# Designing a minibinder against low molecular weight phosphotyrosine protein phosphatase

The target was a vertebrate low molecular weight phosphotyrosine protein phosphatase.

Target sequence: MAEVGSKSVLFVCLGNICRSPIAEAVFRKLVTDENVSDNWRIDSAATSTYEVGNPPDYRGQNCMKKHGIHMQHIARQITREDFATFDYILCMDESNLRDLNRKSNQVKNCKAKIELLGSYDPQKQLIIEDPYYGNDSDFEVVYQQCLRCCKAFLEKTH

Starting minibinder: QHLVSSPEDKRRVGAMFVRPVATFRRLQGPDEDREHLLEHVRVLEAIGVLSAAEAAALRRQIRAR

Computed backbone of the complex, before any changes:
């Protein structure tokens, strides 16, 4: 169980099968490699309901295997409790951000800083686009964006 | 940015889309989710993943009460 003063991050996208599980897996590997995993609560969730109960997209699973990164997750929807208990909610695109801001206004005790994950990208590629209609190369782009952003996020919050 | 184009990839993506429609119906999902799913059907039809008949059938399921 995390200690007082530990940090927490929830990665969010529309369905919690393509983008946010990749961000979660990448960040978990980074904190593990830095021997600081005990300092972090890490999870991912969806704004929508319609992928709840499903594993990550097979194209994303293949991408993570290629890079030697463990990814295991079952899609879930963001809850009122998530807004109250996570320090950071990091999402992928403007539609996610709009949905999250609307949902957060329905809770009295939003602790979380709600930001675009791409706002941390040193290459300034703000939007992590939904690869659902794309191919394996689009999932590779998502991975590379998540890697850059998660590295920068960890450095700034460490 | 690189739309699925091979017949095999199109079939795979199309087959994956059956699950979210079924989940939406089972959970009696909100209108926001319905709008997202209808947009998915529009795009999948436009890029040739779904036939016109398949898209029409899925739209009927998504719109059903």
């Amino acid at each position: 169980m995390a200690e007082v003063g530990s940090k927490s991050v929830l990665f969010v996208c529309l369905g919690n099968i393509c983008r946010s599980p990749i961000a979660e897996a990448v960040f978990r590997k980074l904190v593990t490699d830095e021997n600081v995993s005990d300092n972090w609560r890490i999870d991912s969730a969806a704004t929508s309901t319609y992928e709840v109960g499903n594993p990550p997209d097979y194209r994303g699973q293949n991408c993570m295997k290629k890079h030697g990164i463990h990814m295991q997750h079952i899609a879930r929807q963001i809850t009122r409790e998530d807004f109250a208990t996570f320090d950071y909610i990091l999402c992928m695109d403007e539609s996610n951000l709009r949905d999250l801001n609307r949902k957060s206004n329905q809770v009295k005790n939003c602790k979380a800083k709600i930001e675009l994950l791409g706002s941390y990208d040193p290459q300034k590629q703000l939007i992590i686009e939904d690869p659902y209609y794309g191919n394996d190369s689009d999932f590779e782009v998502v991975y590379q964006q998540c890697l850059r952003c998660c590295k920068a996020f960890l450095e700034k919050t460490h | 940015q690189h739309l699925v184009s091979s017949p095999e990839d199109k079939r795979r993506v199309g087959a994956m889309f059956v699950r979210p429609v079924a989940t939406f119906r089972r959970l009696q999902g909100p209108d926001e989710d319905r709008e997202h799913l209808l947009e998915h059907v529009r795009v999948l039809e436009a890029i040739g993943v779904l036939s016109a008949a398949e898209a029409a059938a899925l739209r009927r399921q998504i719109r059903a009460r």

All structures and binding outcomes here were predicted by computation, and none came from an experiment.

## The helices facing the target

The first mutant changed T to N at binder position 23, and predicted affinity decreased sharply from its parent, the starting design. T23, in the first helix, had rested against the target's Y50, and without it the complex could not be modelled reliably. Asparagine lacks threonine's methyl group and may make a poorer partner for an aromatic ring.

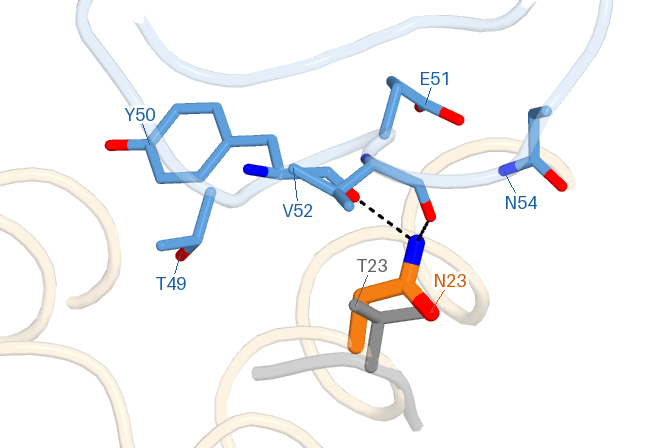
T to N at position 23 near the target's Y50 and E51, with the old side chain gray, the new one orange and target residues blue. Only one of the repeated predictions is pictured each time, with dashes for its possible hydrogen bonds; the discussion ignores those that don't recur across predictions.

E to R at position 32, in the second helix, brought a large predicted loss. The glutamate had formed a salt bridge with the target's R102, despite lying near the target's acidic D99. The mutant's placement was uncertain, but reversing the charge probably sacrificed more at R102 than it could recover at D99.

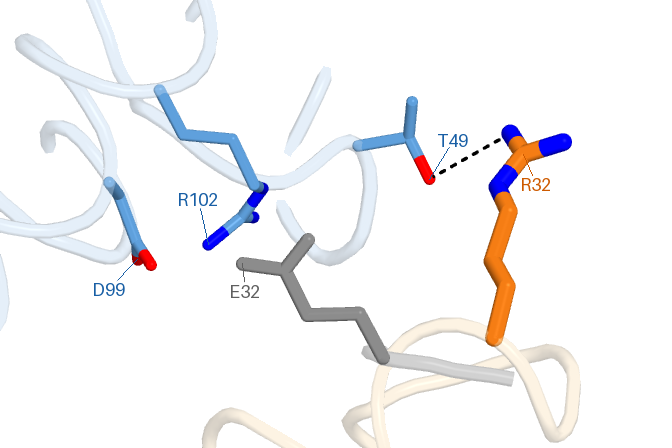
E to R at position 32, with the target's D99 and R102.

Pairing M to E at position 16 with V to Y at position 43 was predicted to be strongly deleterious. M16 had lain against the target's D57 and Y132, and V43 against its Y133. No dependable complex emerged. An acid beside D57 or a bulky ring beside Y133 could each have been responsible.

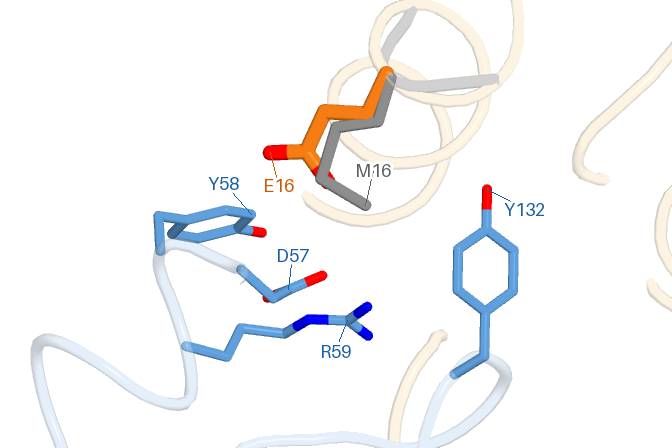
M to E at position 16, overlaid on the parent's pose, near the target's D57 and Y132.

## The N-terminal loop and the helical contacts

With L to Q at position 3 and L to M at position 37, predicted affinity was much lower. L3, in the N-terminal loop, had only grazed the target's Y133 and G134, while L37 sat against its Y50. The binding mode became uncertain, and the old contacts did not reveal which leucine mattered.

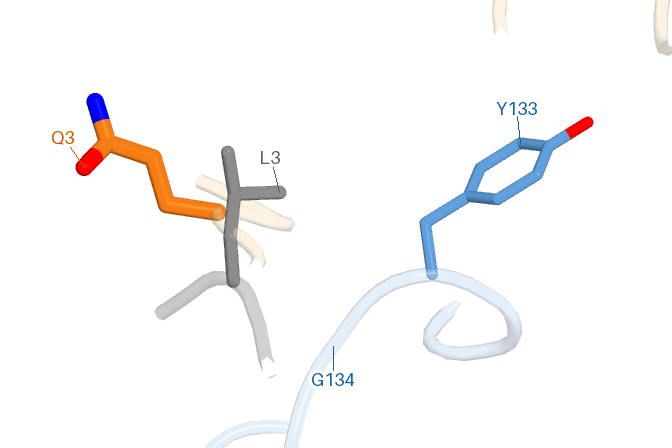
L to Q at position 3, beside the target's Y133 and G134.

The next mutant combined R to L at position 19, P to M at position 30 and H to Y at position 40. It was far inferior by the score and could not be placed reliably. R19 had leaned on the target's N54, and P30 had brushed its T49. H40 had the most obvious stake, touching and hydrogen-bonding to both target tyrosines Y50 and Y133, though its share of the loss was unknown.

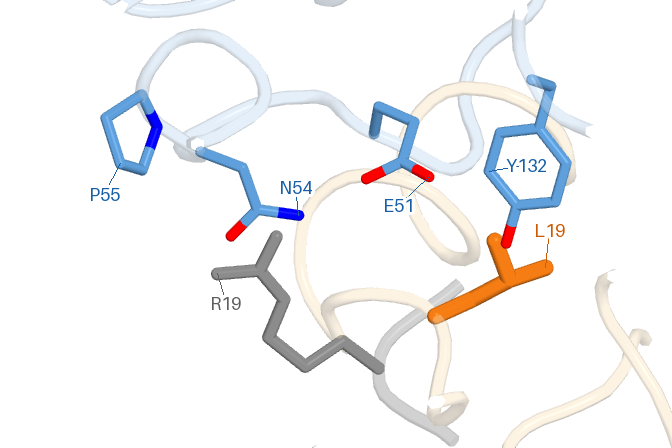
R to L at position 19, overlaid on the parent's pose, near the target's E51 and N54.

H to Y at position 2, D to L at position 33 and L to M at position 44 together gave a large predicted loss. H2 had hydrogen-bonded to the target's N135, S137 and D138, D33 to its T49, and L44 had met its Y133. The new arrangement was unresolved. Leucine cannot reproduce the hydrogen bonds of an aspartate side chain, which offered one plausible cause.

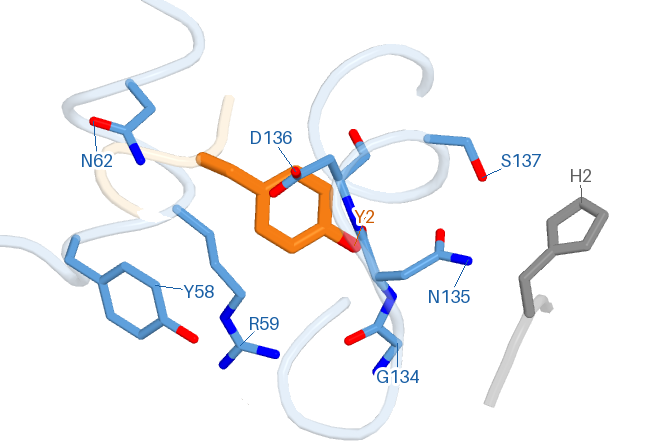
H to Y at position 2, overlaid on the parent's pose, near the target's N135 and S137.

V to Y at position 4 decreased predicted affinity steeply. V4 had made a backbone-to-backbone hydrogen bond with the target's Y133. Tyrosine could in principle make the same bond, so the failure to model a convincing complex suggested that its ring was too large for the spot.

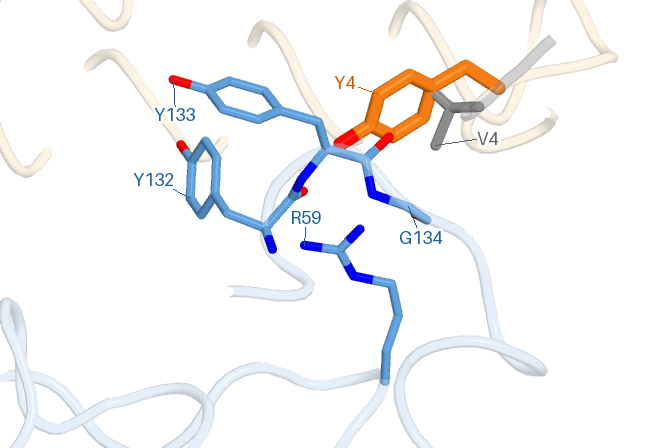
V to Y at position 4, overlaid on the parent's pose, near the target's Y132, Y133 and G134.

Q to R at position 1, R to W at position 12 and H to V at position 40 were jointly predicted to be very deleterious. Q1 had scarcely reached the target's D138, and R12 had lain along its Y58. Valine could not supply the hydrogen bonds of H40, but with the binding mode in doubt, no single substitution could be blamed.

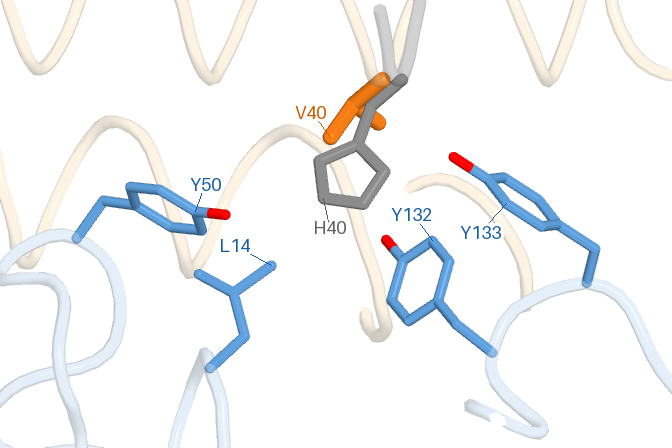
H to V at position 40, overlaid on the parent's pose, with the target's Y50, Y132 and Y133.

V to I at position 4, together with E to R at position 35, produced a large predicted gain, and this mutant became the parent. I4 kept the backbone bond to the target's Y133 and now also nestled against Y133 and G134. Elsewhere, the binder's D9 gained a hydrogen bond to the target's Y58, and its L44 reached the target's Y132. A slightly larger aliphatic group may have filled space that did not suit tyrosine. Position 35 made no persistent target contact before or after, but an effect of its charge reversal could not be excluded.

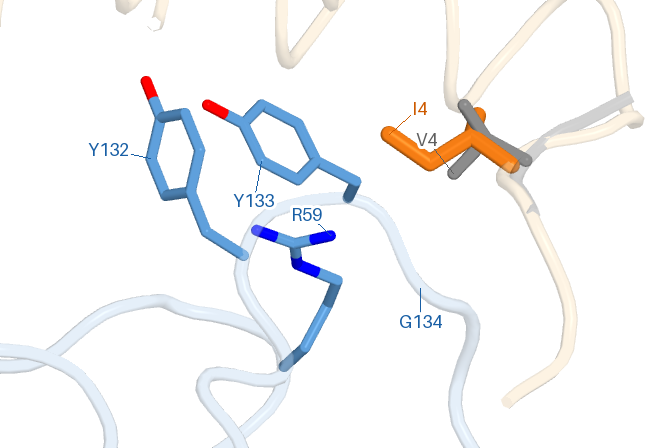
V to I at position 4, with the target's Y132, Y133 and G134.

With L to Y at position 3, predicted affinity increased, and the tyrosine was kept in the new parent. Where leucine had made only glancing contact, the ring settled against the target's Y133. Its broader face probably outweighed the accompanying loss of contact between the binder's I47 and that same tyrosine.

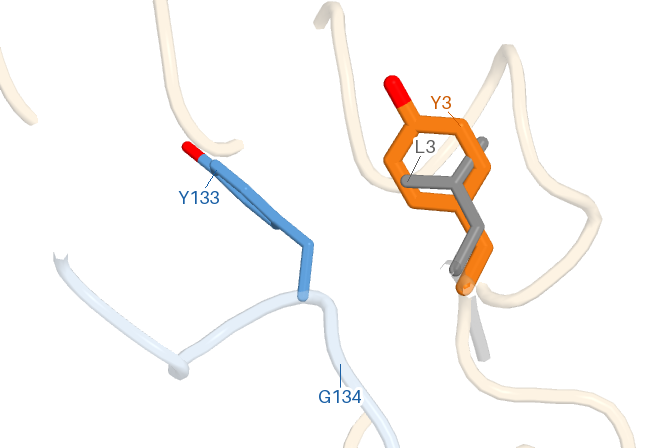
L to Y at position 3, beside the target's Y133 and G134.

## The polar contacts and their neighbours

A mutant carrying I to F at position 4, E to D at position 32 and D to H at position 33 had far lower predicted affinity. Its position on the target was uncertain, and each change was suspect. Phenylalanine put a ring at position 4 again, the shorter acid might not reach the target's R102, and histidine replaced the carboxylate that bonded to its T49.

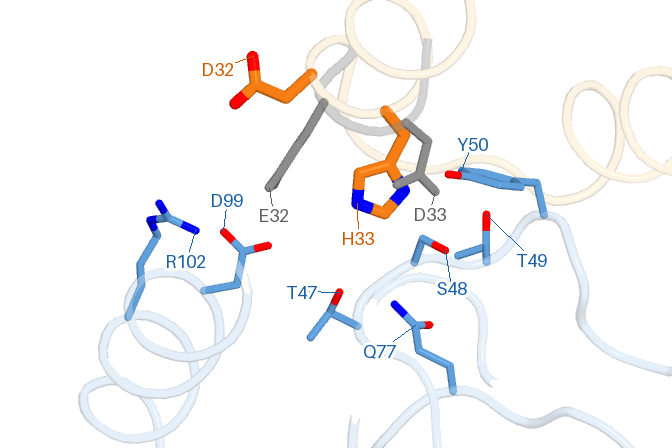
D to H at position 33 and E to D at position 32, overlaid on the parent's pose, near the target's T49, D99 and R102.

D to N at position 9, R to Q at position 12 and D to E at position 33 led to a heavy predicted loss, with no trustworthy complex. D9 and R12 had both engaged the target's Y58, while D33 fitted against its S48, T49 and Y50. Even fairly conservative changes were not tolerated together, perhaps because these contacts depend on exact reach and charge.

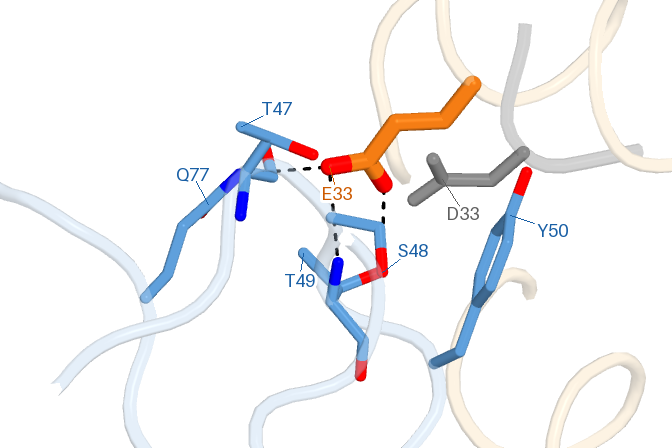
D to E at position 33, with the target's S48, T49 and Y50.

R to Y at position 19 was far inferior to the parent by the score. The arginine had rested on the target's N54, and the mutant could not be positioned with confidence. Tyrosine, like the earlier leucine, removed a long, flexible, positive side chain, which may be what this site near the target's acidic E51 prefers.

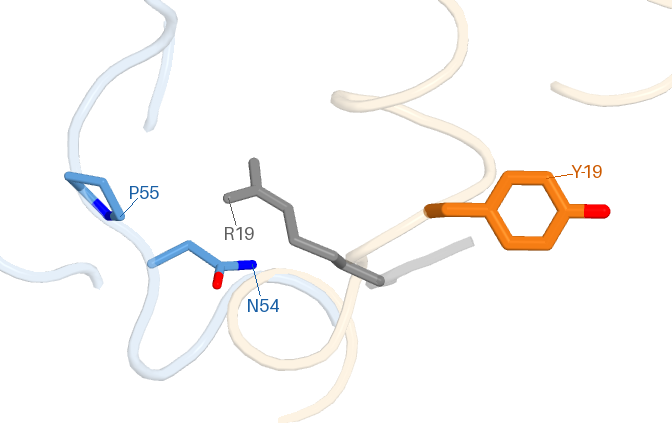
R to Y at position 19, overlaid on the parent's pose, with the target's N54 and P55.

Combining Y to D at position 3, P to R at position 20 and E to S at position 32 sharply decreased predicted affinity. The changes removed the ring against the target's Y133, put a long side chain where proline had met its Y50 and E51, and took away the acid paired with its R102. The model was too uncertain to separate these effects.

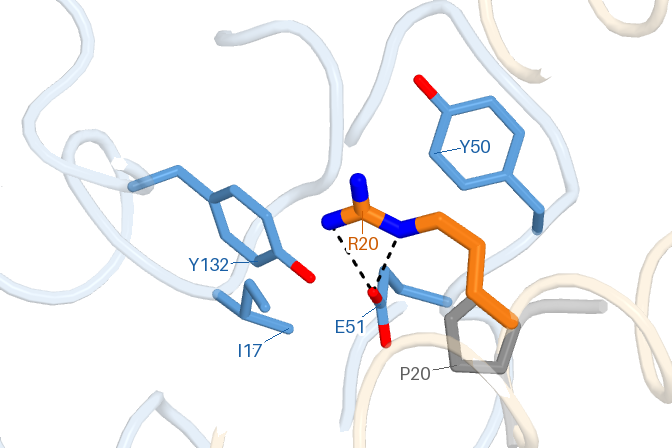
P to R at position 20, near the target's Y50, E51 and Y132.

R to I at position 12 with D to H at position 33 was predicted to be severely deleterious. The parent's contacts with the target's Y58 and T49 were both at stake, and no reliable arrangement was found. Every mutant that altered D33 had fared badly, although each also carried other substitutions.

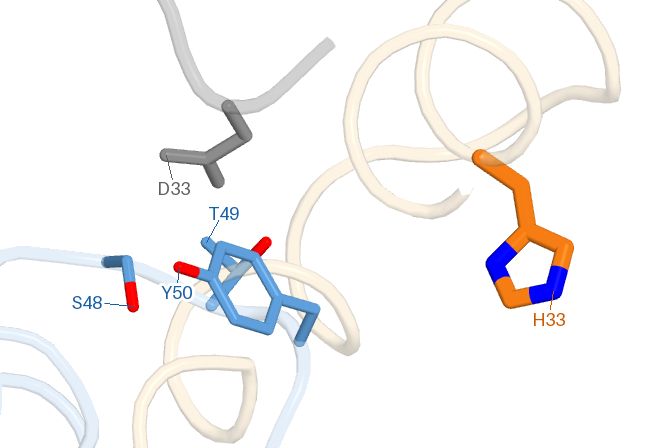
D to H at position 33, overlaid on the parent's pose, with the target's S48, T49 and Y50.

## The N-terminus and the target's tyrosines

Q to P at position 1 was predicted to be neutral, and the parent was retained. The faint contact with the target's D138 disappeared, as did the binder's backbone hydrogen bond from H2 to that residue. The tip of the chain seemed to contribute little.

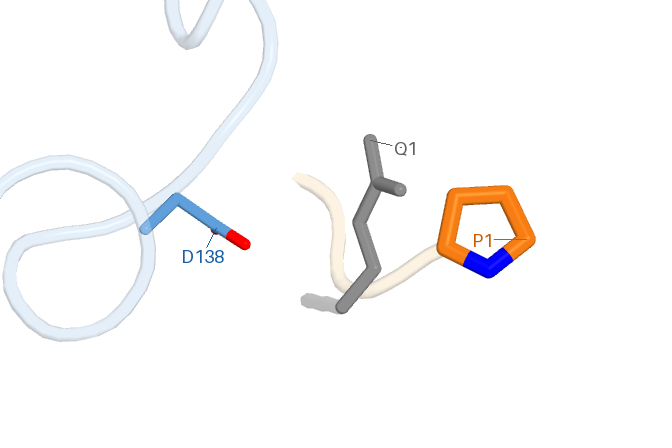
Q to P at position 1, with the target's D138.

P to A at position 20, V to A at position 41 and L to F at position 44 yielded a predicted gain, and all three passed into the parent. A20 still touched the target's Y50 but no longer its E51, and position 41 had no lasting target contact in either form. F44 met the target's Y132 and Y133, as leucine had. The binder's H40 also gained contact with Y132, and its M16 with the target's D57. An aromatic partner for the tyrosines may have helped, as may removing a proline from a helix, but neither was tested alone.

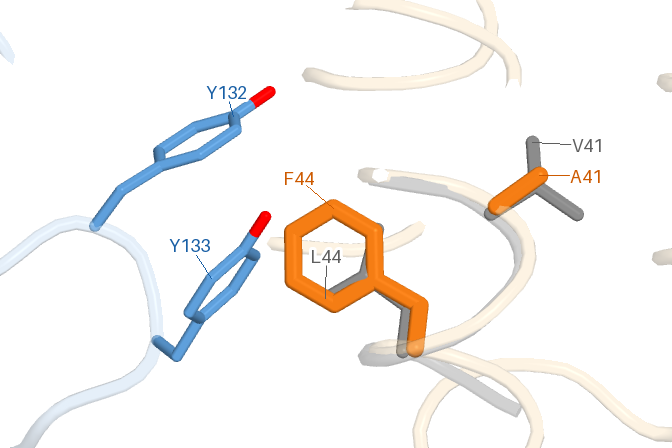
L to F at position 44 and V to A at position 41, with the target's Y132 and Y133.

After R to Q at position 12, M to Q at position 16 and H to R at position 40, predicted affinity was far lower. Q12 still touched the target's Y58, while Q16 traded methionine's packing against D57 and Y58 for a hydrogen bond to D57. R40 gained a salt bridge with the target's D130 but lost the hydrogen bonds to Y50 and Y133. The binder's L27 reached the target's V52, whereas its R19 lost both the N54 contact and a salt bridge it had made with E51 in the parent. The new contacts apparently did not repay those surrendered.

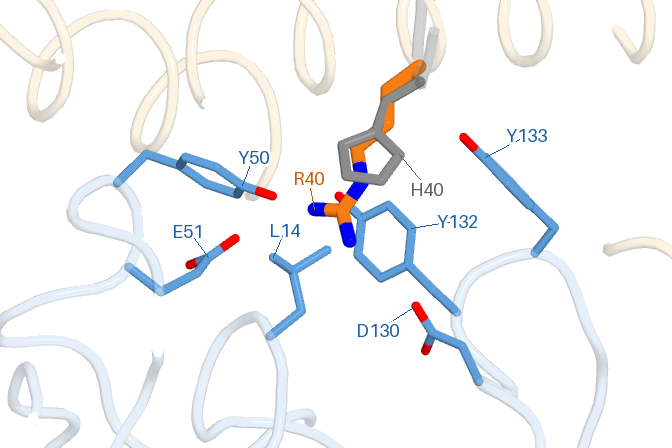
H to R at position 40, with the target's Y50, D130, Y132 and Y133.

Y to L at position 3 with F to I at position 24 gave a predicted loss, so the parent stood. I24 sat more closely against the target's Y50 than phenylalanine had, but L3 only skimmed its Y133, G134 and N135. This agreed with the earlier advantage of tyrosine at position 3, though I24 may also have contributed.

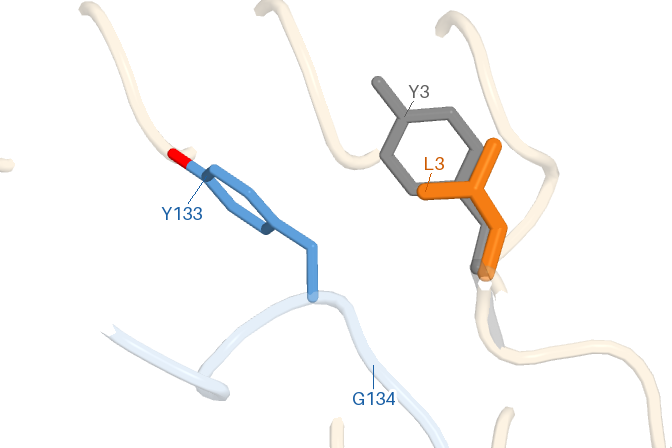
Y to L at position 3, beside the target's Y133 and G134.

## The whole interface

The best design differed from the start by Y3, I4, A20, R35, A41 and F44. Its interface was modelled confidently, and its predicted affinity was far higher than the starting design's.

Final minibinder: QHYISSPEDKRRVGAMFVRAVATFRRLQGPDEDRRHLLEHARVFEAIGVLSAAEAAALRRQIRAR

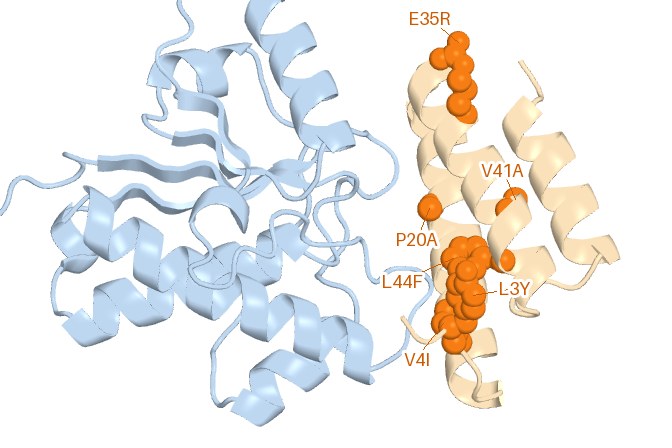
The final complex, with the target pale blue, the binder pale orange and the side chains changed from the start as orange spheres.

The predictions favored a binder that closely surrounds the target's Y50, Y132 and Y133. Along Y133 and G134, they preferred an aromatic ring at binder position 3 and a branched aliphatic side chain at position 4, with backbone hydrogen bonds from positions 2 and 4 holding the loop. The binder's H40 bridged Y50 and Y133, while V43 and F44 supplied nonpolar surface beside Y133. Its A20, T23, H36 and L37 lined Y50, and its D9, R12 and M16 met the target's Y58.

Among the polar positions, the predictions favored glutamate at 32 for the target's R102, arginine at 19 for its E51 and N54, and aspartate at 33 for its T49. The cases for D33 and H40 rested only on combined substitutions. The clearest things to avoid were a bulky ring at position 4 or 19, asparagine at 23 and a positive charge at 32.